# Side-chain requirements of a minibinder for a cyclic nucleotide-binding domain-containing protein

The target was a bacterial cyclic nucleotide-binding domain-containing protein.

Target sequence: MLSVRKILILKKVPLFKDMTADALSILSSIAEEKVFGKSNQVFEKGDQGSSLYIIIDGSIRIHDAYDVQKASKTLAILKEGDFFGELSILGNESRSASATAVDDSVLLEIGQEPFHRMLMENFDLSKNLISTLADRIRQLTNKLQD

Starting binder sequence: MDERSFSRIIRVLERISRAIDAVEYRLQRFPKEDGEDLAGIIQERVEELEAAVDQADDPEDFIARAQAVVDALLDDVDRHADRR

In silico complex, binder last:
């Protein structure tokens, strides 16, 4: 994938909002393209995670591997521009859910160590990540009030 | 930012991750009726966390504020579970 195309895609991801062109360029250089066929598993709940993923094409189902009444409960369906897998690389070293491609999907993978370096060098990224996680908590609590 | 500030930010993010897991766990285990109390508590803490992000010009001040909010959030979630 061309570096300019990666930068344009990453620029649209809310997590990277307001990052400088230099920061986006570094991010583009550390991100690796990964392809997953329909129904292929990206990772399983309980795995040690060392990467986060950004969806650039296709869709990913986040699901529970443990549900006695249902083999796999869907927690979310993520699409282009969404990211996942960040929680396990921030401090919770095991994956909290499974991730499986719904359609043929193209992801950008960012390793834990380069991502931590980006966080250390870019306070805006830390703020964006905390804001995104706070919004996830709000969305979960909105389900409680519906 | 320096290594000390970075380590503290990672800790804040880790604790937010634990709070998300705790909330998700309770959503699967508790009736919707009990969840309304928890939702109100959590919404207030989320607003505090968002305010800390909006006000942050100084990484150290931001870290201290965010950590205090997240610690309070985890305590609130734990106490809600104990009262069940």
């Amino acid at each position: 994938m061309l570096s300019v195309r990666k930068i344009l895609i990453l620029k649209k991801v809310p997590l990277f909002k307001d990052m400088t062109a230099d920061a986006l360029s570094i991010l583009s250089s550390i991100a690796e393209e990964k392809v997953f066929g329909k129904s292929n598993q990206v990772f399983e709940k309980g795995d040690q995670g060392s990467s986060l993923y950004i969806i650039i094409d296709g869709s990913i189902r986040i699901h529970d591997a443990y549900d006695v009444q249902k083999a796999s409960k869907t927690l979310a369906i993520l699409k282009e521009g969404d990211f996942f897998g960040e929680l396990s690389i921030l401090g919770n070293e095991s994956r909290s859910a499974s991730a499986t491609a719904v359609d043929d999907s193209v992801l950008l993978e960012i390793g834990q160590e380069p991502f931590h370096r980006m966080l250390m060098e870019n306070f805006d990224l830390s703020k964006n990540l905390i804001s995104t996680l706070a919004d996830r908590i709000r969305q979960l609590t909105n389900k409680l009030q519906d | 930012m320096d290594e000390r500030s970075f380590s503290r930010i990672i800790r804040v993010l880790e604790r937010i991750s634990r709070a998300i897991d705790a909330v998700e766990y309770r959503l699967q285990r508790f009736p919707k009726e009990d969840g309304e109390d928890l939702a109100g508590i959590i919404q207030e803490r989320v607003e505090e966390l968002e305010a800390a992000v909006d006000q942050a010009d100084d990484p150290e001040d931001f870290i201290a504020r965010a950590q205090a909010v997240v610690d309070a959030l985890l305590d609130d979630v734990d106490r809600h579970a104990d009262r069940r």

All structures and binding effects described here were inferred by computation rather than observed experimentally.

## The interface margins

The first step combined E14P and A56F in the binder, whose Glu14 touched target Gly91 and whose Ala56 backbone hydrogen-bonded to target Lys127. With these mutations, the binder likely ranked below the starting design, which was retained. Both contacts survived. Proline may have strained the first helix, although its effect could not be separated from that of the phenylalanine.

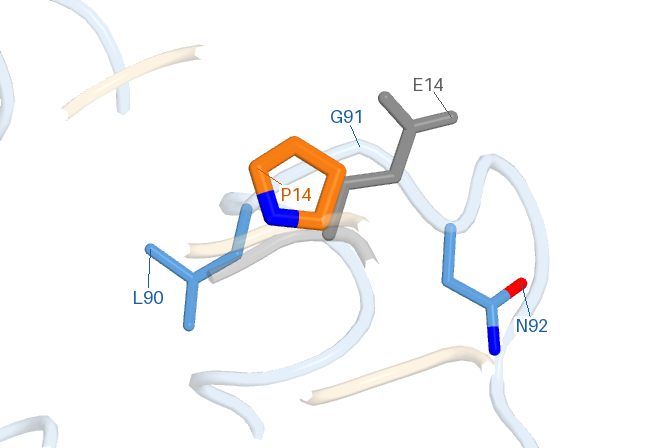
E14P beside target Leu90, Gly91 and Asn92, with the old side chain gray, the new one orange and target residues blue. Only one of the repeated predictions is pictured each time, with dashes for its possible hydrogen bonds; the text counts only contacts that most of the models share.

The second step, D21N, neutralized a binder aspartate that grazed target Ser96. When it was introduced, the modelled complex was about as tight as before, and the mutation was not kept. The asparagine only brushed target Leu87, Glu93 and Ser96, suggesting that the charge mattered little.

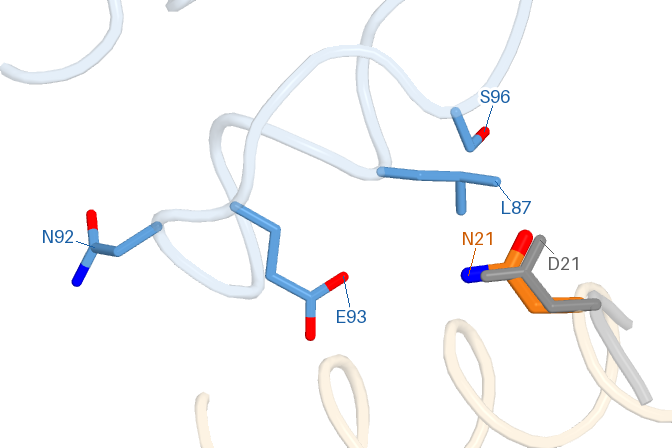
D21N near target Leu87, Glu93 and Ser96.

Next came M1W and I9S. Binder Met1 lay against target Met120 and Phe123, sharing a backbone hydrogen bond with the former, while Ile9 skimmed target Phe123 and Ser126. The pair likely made a poorer binder than the starting design. Tryptophan kept both neighbors but lost the hydrogen bond, and serine made no lasting contact; either loss could have been responsible.

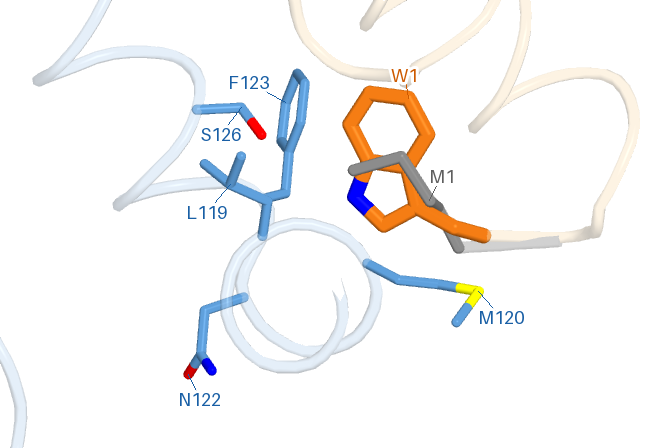
M1W among target Leu119, Met120 and Phe123.

## Along the target's C-terminal helix

The fourth step paired E14R, at the binder position adjoining target Gly91, with I42V, which shortened an isoleucine resting on target Thr141. According to the prediction, this variant bound better than the starting design, and both mutations were carried forward. Arginine stayed against Gly91, while valine touched target Ile137 as well as Thr141. The smaller side chain may have seated the binder's second helix more closely, or the positive charge may have suited the region around target Glu93.

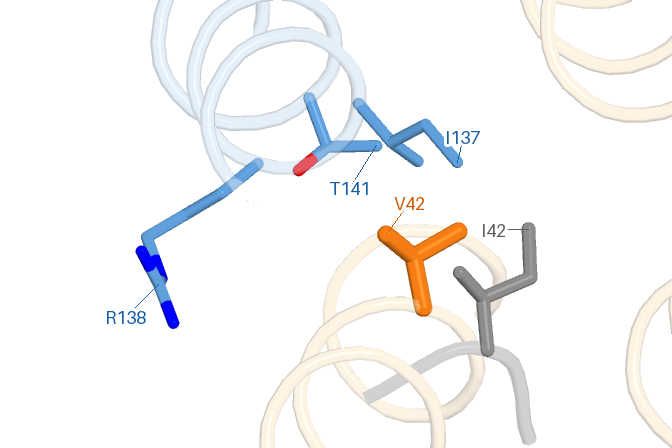
I42V facing target Ile137, Arg138 and Thr141.

E24P and E50R then replaced binder Glu24, which touched target Leu140, and Glu50, which formed a salt bridge with target Arg138. With them, the binder likely ranked alongside the best design so far, and neither was adopted. Binder Arg50 bonded to target Ser131 and Asp135 but sat near the like-charged Arg138, now paired with binder Glu47. Proline touched target Leu140 and Leu144, while binder Val42 lost its contacts. Gains and losses may have cancelled.

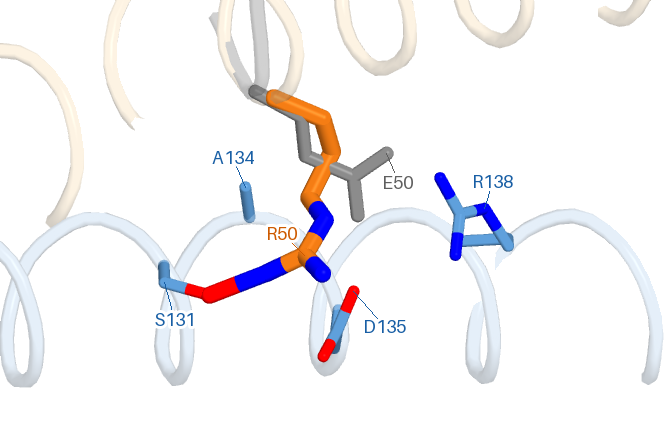
E50R near target Ser131, Asp135 and Arg138.

The sixth step introduced E24D and V42D, where the binder had touched target Leu140 through the glutamate and target Ile137 and Thr141 through the valine. The predicted complex was far weaker. Neither aspartate maintained contact with the target. A carboxylate is costly to strip of water beside nonpolar residues, which makes V42D a plausible cause, though E24D may have contributed.

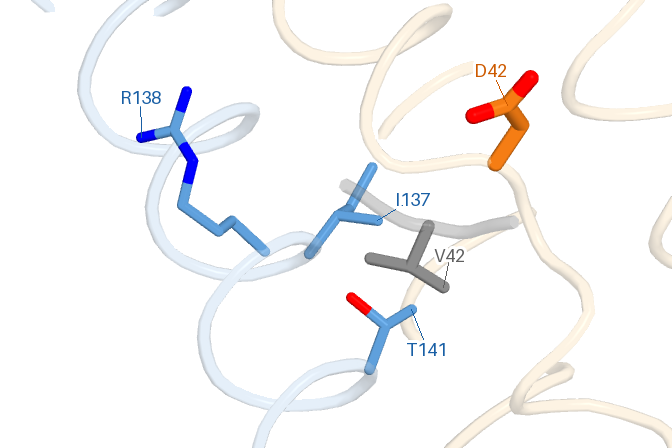
V42D facing target Ile137, Arg138 and Thr141.

L49Y and V53W enlarged binder residues that lay against target Ala134 and Lys127, respectively. The result was likely a poorer binder than the best design so far. Tyrosine additionally reached target Ile130, and tryptophan reached target Asn128 and Ser131, but binder Val46 lost touch with Ala134. The rings may have held the helices apart despite their added contacts.

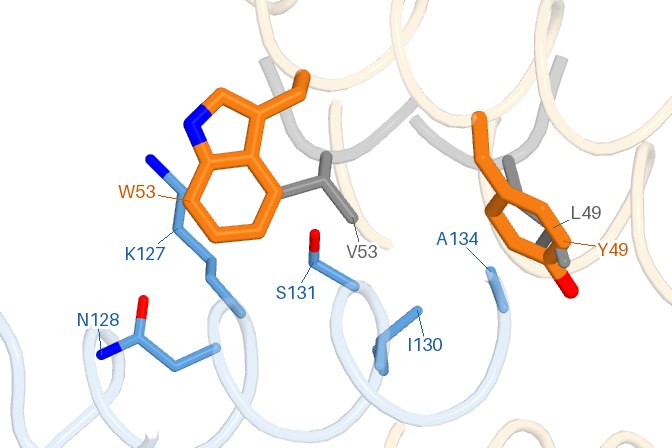
L49Y and V53W opposite target Lys127, Ile130, Ser131 and Ala134.

The eighth step, I20V, trimmed a binder isoleucine set against target Leu133 and Ile137. This variant was predicted to bind better and became the best design so far, now carrying E14R, I20V and I42V. Valine kept both contacts and added target Arg136. Elsewhere, binder Leu13 reached target Leu119, and binder Ser17 hydrogen-bonded to target Glu86, although some other contacts lapsed. Removing a little bulk probably let the first helix settle more favorably.

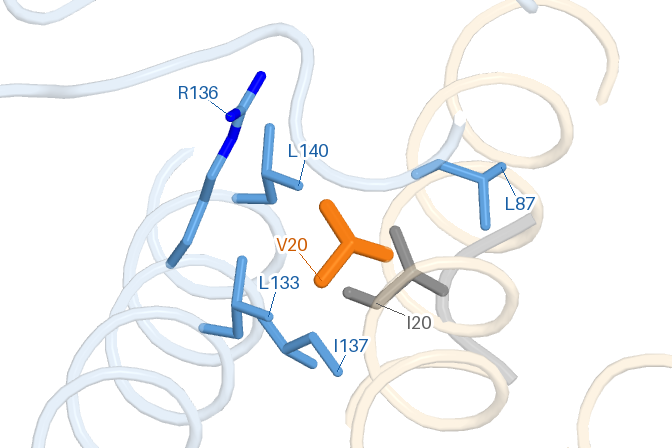
I20V among target Leu133, Arg136 and Ile137.

Q43R altered a binder glutamine in only marginal contact with target Arg138. With this mutation, the binder likely ranked level with the best design so far, which was retained. The arginine found no steady partner, consistent with a peripheral position.

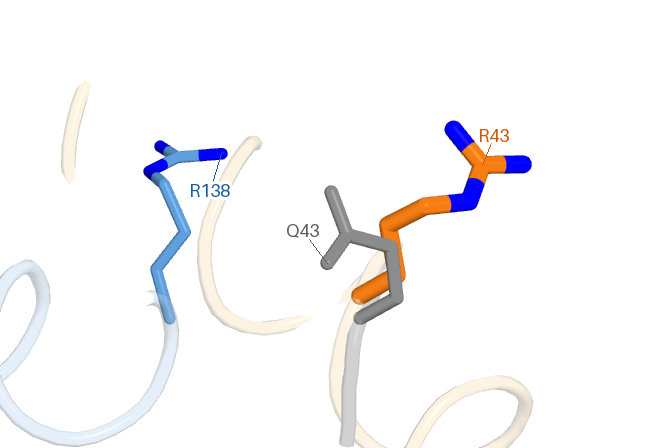
Q43R near target Arg138.

## The hydrophobic patch around target Leu90, Leu119 and Phe123

The tenth step, L13Y, replaced a binder leucine nestled among target Leu90, Leu119, Leu129 and Ile130. When it was introduced, the computed complex was far weaker. Tyrosine hydrogen-bonded to the backbone of target Ser126 but lost Leu119, and the bond from binder Ser17 to target Glu86 disappeared. The larger, polar-tipped ring apparently fitted this nonpolar pocket poorly.

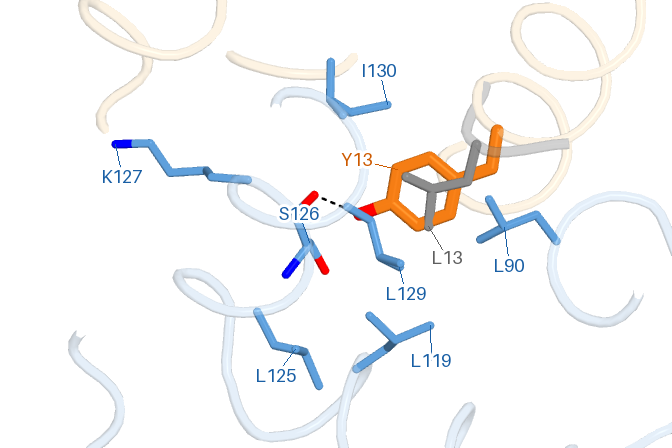
L13Y among target Leu90, Leu119, Ser126, Leu129 and Ile130.

F6V removed a binder ring that spanned target His116, Leu119 and Met120. This likely gave a far poorer binder than the best design so far. Valine still touched Leu119 and Met120, but contact with His116 passed to binder Ile10. A short branched side chain probably could not cover the same surface as phenylalanine.

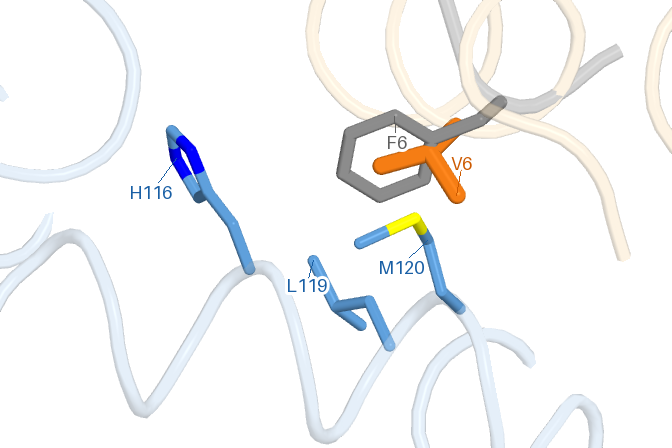
F6V against target His116, Leu119 and Met120.

I9L changed the branching of a binder residue that lightly touched target Phe123 and Ser126. According to the prediction, this variant bound worse than the best design so far. Leucine made fuller contact with Ser126, but binder Ser17 and Arg18 parted from target Glu86 and Leu87, respectively. The local gain may have displaced the helix farther along.

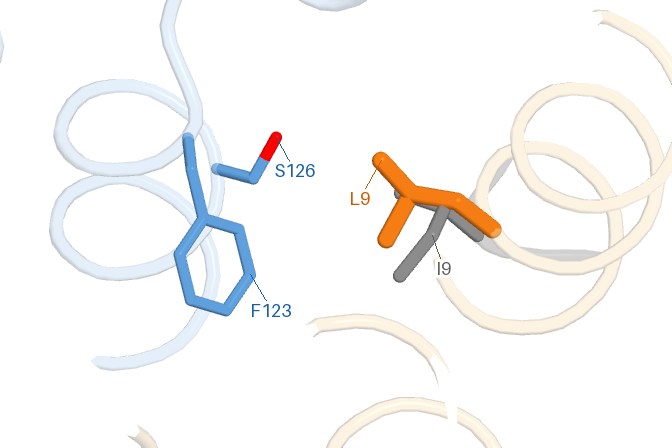
I9L beside target Phe123 and Ser126.

The thirteenth step joined I10L to Q43R; binder Ile10 had rested on target Leu90, and Gln43 had grazed target Arg138. With both mutations, the binder likely ranked alongside the best design so far, and neither was kept. Leucine exchanged Leu90 for target His116, perhaps an even trade, while arginine only brushed target Gln145.

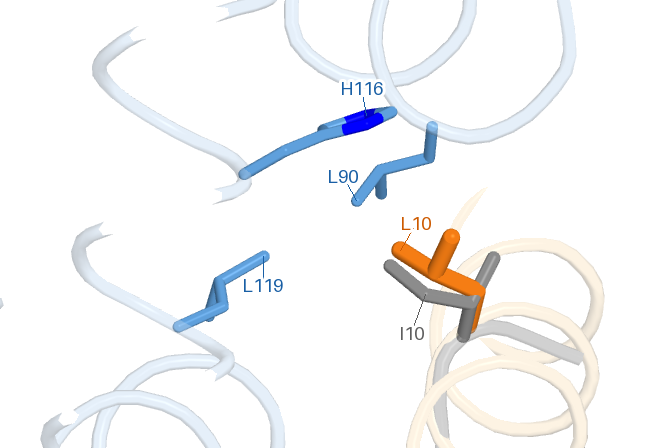
I10L near target Leu90, His116 and Leu119.

L13Y was then combined with Q43R, altering both the binder leucine enclosed by target Leu90, Leu119, Leu129 and Ile130 and the glutamine near target Arg138. The modelled complex was much weaker than that of the best design so far. Tyrosine kept all those neighbors and hydrogen-bonded to target Ser126, while arginine bonded to the backbone of target Thr141, yet binder Ser17 again lost target Glu86. Since Q43R alone had been neutral, tyrosine was the probable cause, perhaps through crowding.

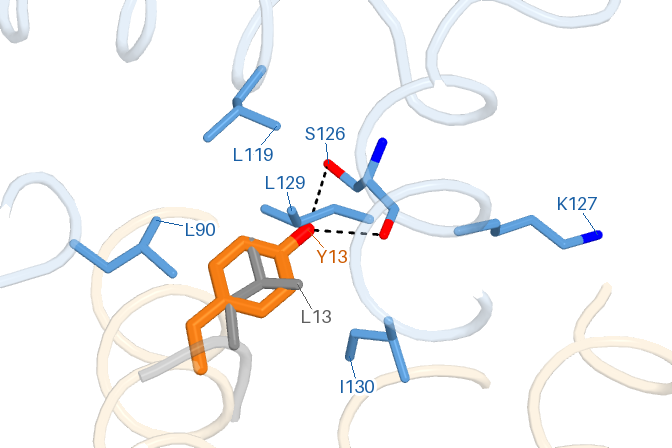
L13Y with target Leu90, Leu119, Ser126 and Ile130.

The fifteenth step paired E24D with F62W. Binder Glu24 touched target Leu140, and Phe62, on the binder's third helix, lay against target Phe123 and Ile130. The pair likely made a far poorer binder than the best design so far. Aspartate retained Leu140, whereas tryptophan kept Ile130 but left Phe123 for target Ser126 and Lys127. Binder Ser17 also lost target Glu86. The larger ring may have shifted the binder, but E24D, never tested alone, could not be excluded.

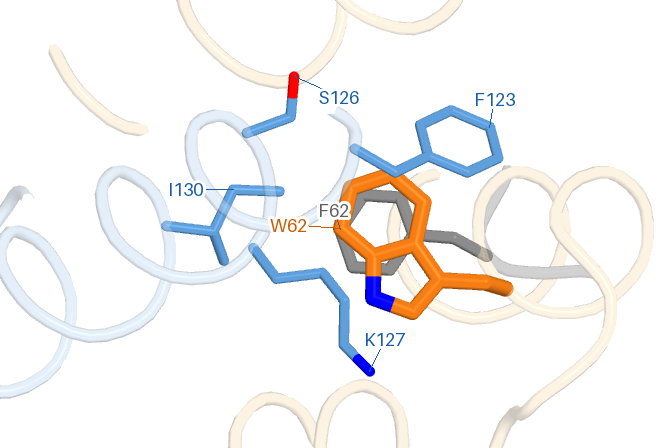
F62W among target Phe123, Ser126, Lys127 and Ile130.

R14Q and P59I replaced binder Arg14, which touched target Leu90 and Gly91, and Pro59, which touched target Phe123. This variant was predicted to bind worse than the best design so far. Those contacts persisted, and glutamine added a hydrogen bond to the Leu90 backbone, but binder Ser17 and Arg18 lost target Glu86 and Leu87. Removing either the positive charge or the proline at the start of the third helix may have been responsible.

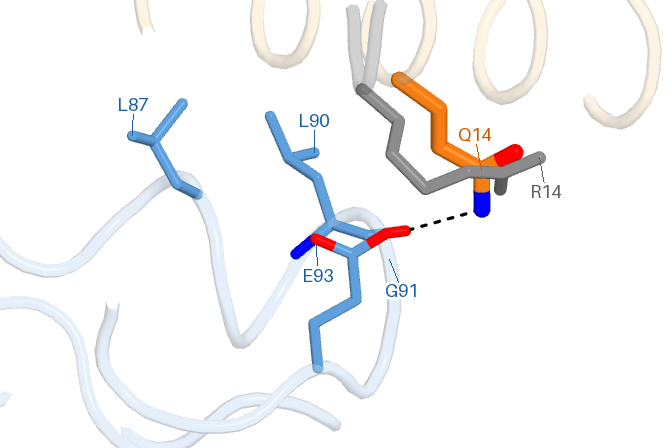
R14Q near target Leu87, Leu90, Gly91 and Glu93.

## The interface as a whole

The best design overall emerged from the eighth step. It carried E14R, I20V and I42V, had a confidently modelled interface, and was predicted to bind far better than the starting design.

Final binder sequence: MDERSFSRIIRVLRRISRAVDAVEYRLQRFPKEDGEDLAGIVQERVEELEAAVDQADDPEDFIARAQAVVDALLDDVDRHADRR

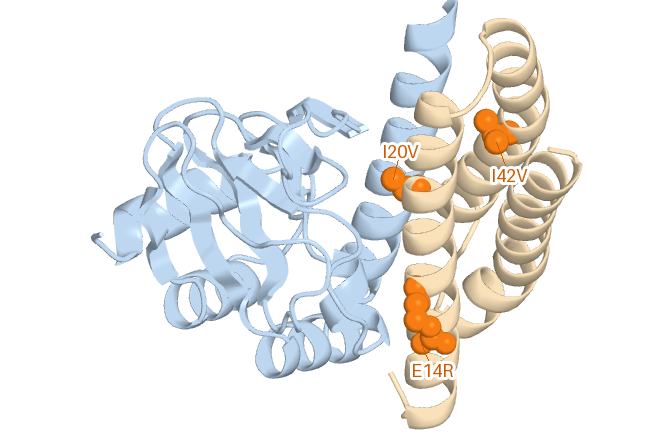
The final complex, with the target pale blue, the binder pale orange and side chains that differ from the start as orange spheres.

The predictions favored a closely fitted nonpolar face on the binder's first helix: an aromatic ring at position 6 against target His116, Leu119 and Met120, leucine at 13 in the neighboring pocket, and valine rather than isoleucine at 20 against target Leu133 and Ile137. Paired mutations gave less certain support for arginine at binder position 14, valine at 42, aliphatic residues at 49 and 53, and phenylalanine at 62. The hydrogen bond from binder Ser17 to target Glu86 accompanied the best fit and vanished in several poorer variants, whereas binder positions 10, 21, 43 and 50 appeared to tolerate the mutations tried.

The predictions argued most clearly against tyrosine at binder position 13 and valine at 6, and less strongly against leucine at 9. Aspartate at 24 or 42 and larger rings at 49, 53 or 62 were also disfavored, though only tested in combinations. Overall, they favored side chains of matching size and shape over those that merely added contacts or hydrogen bonds.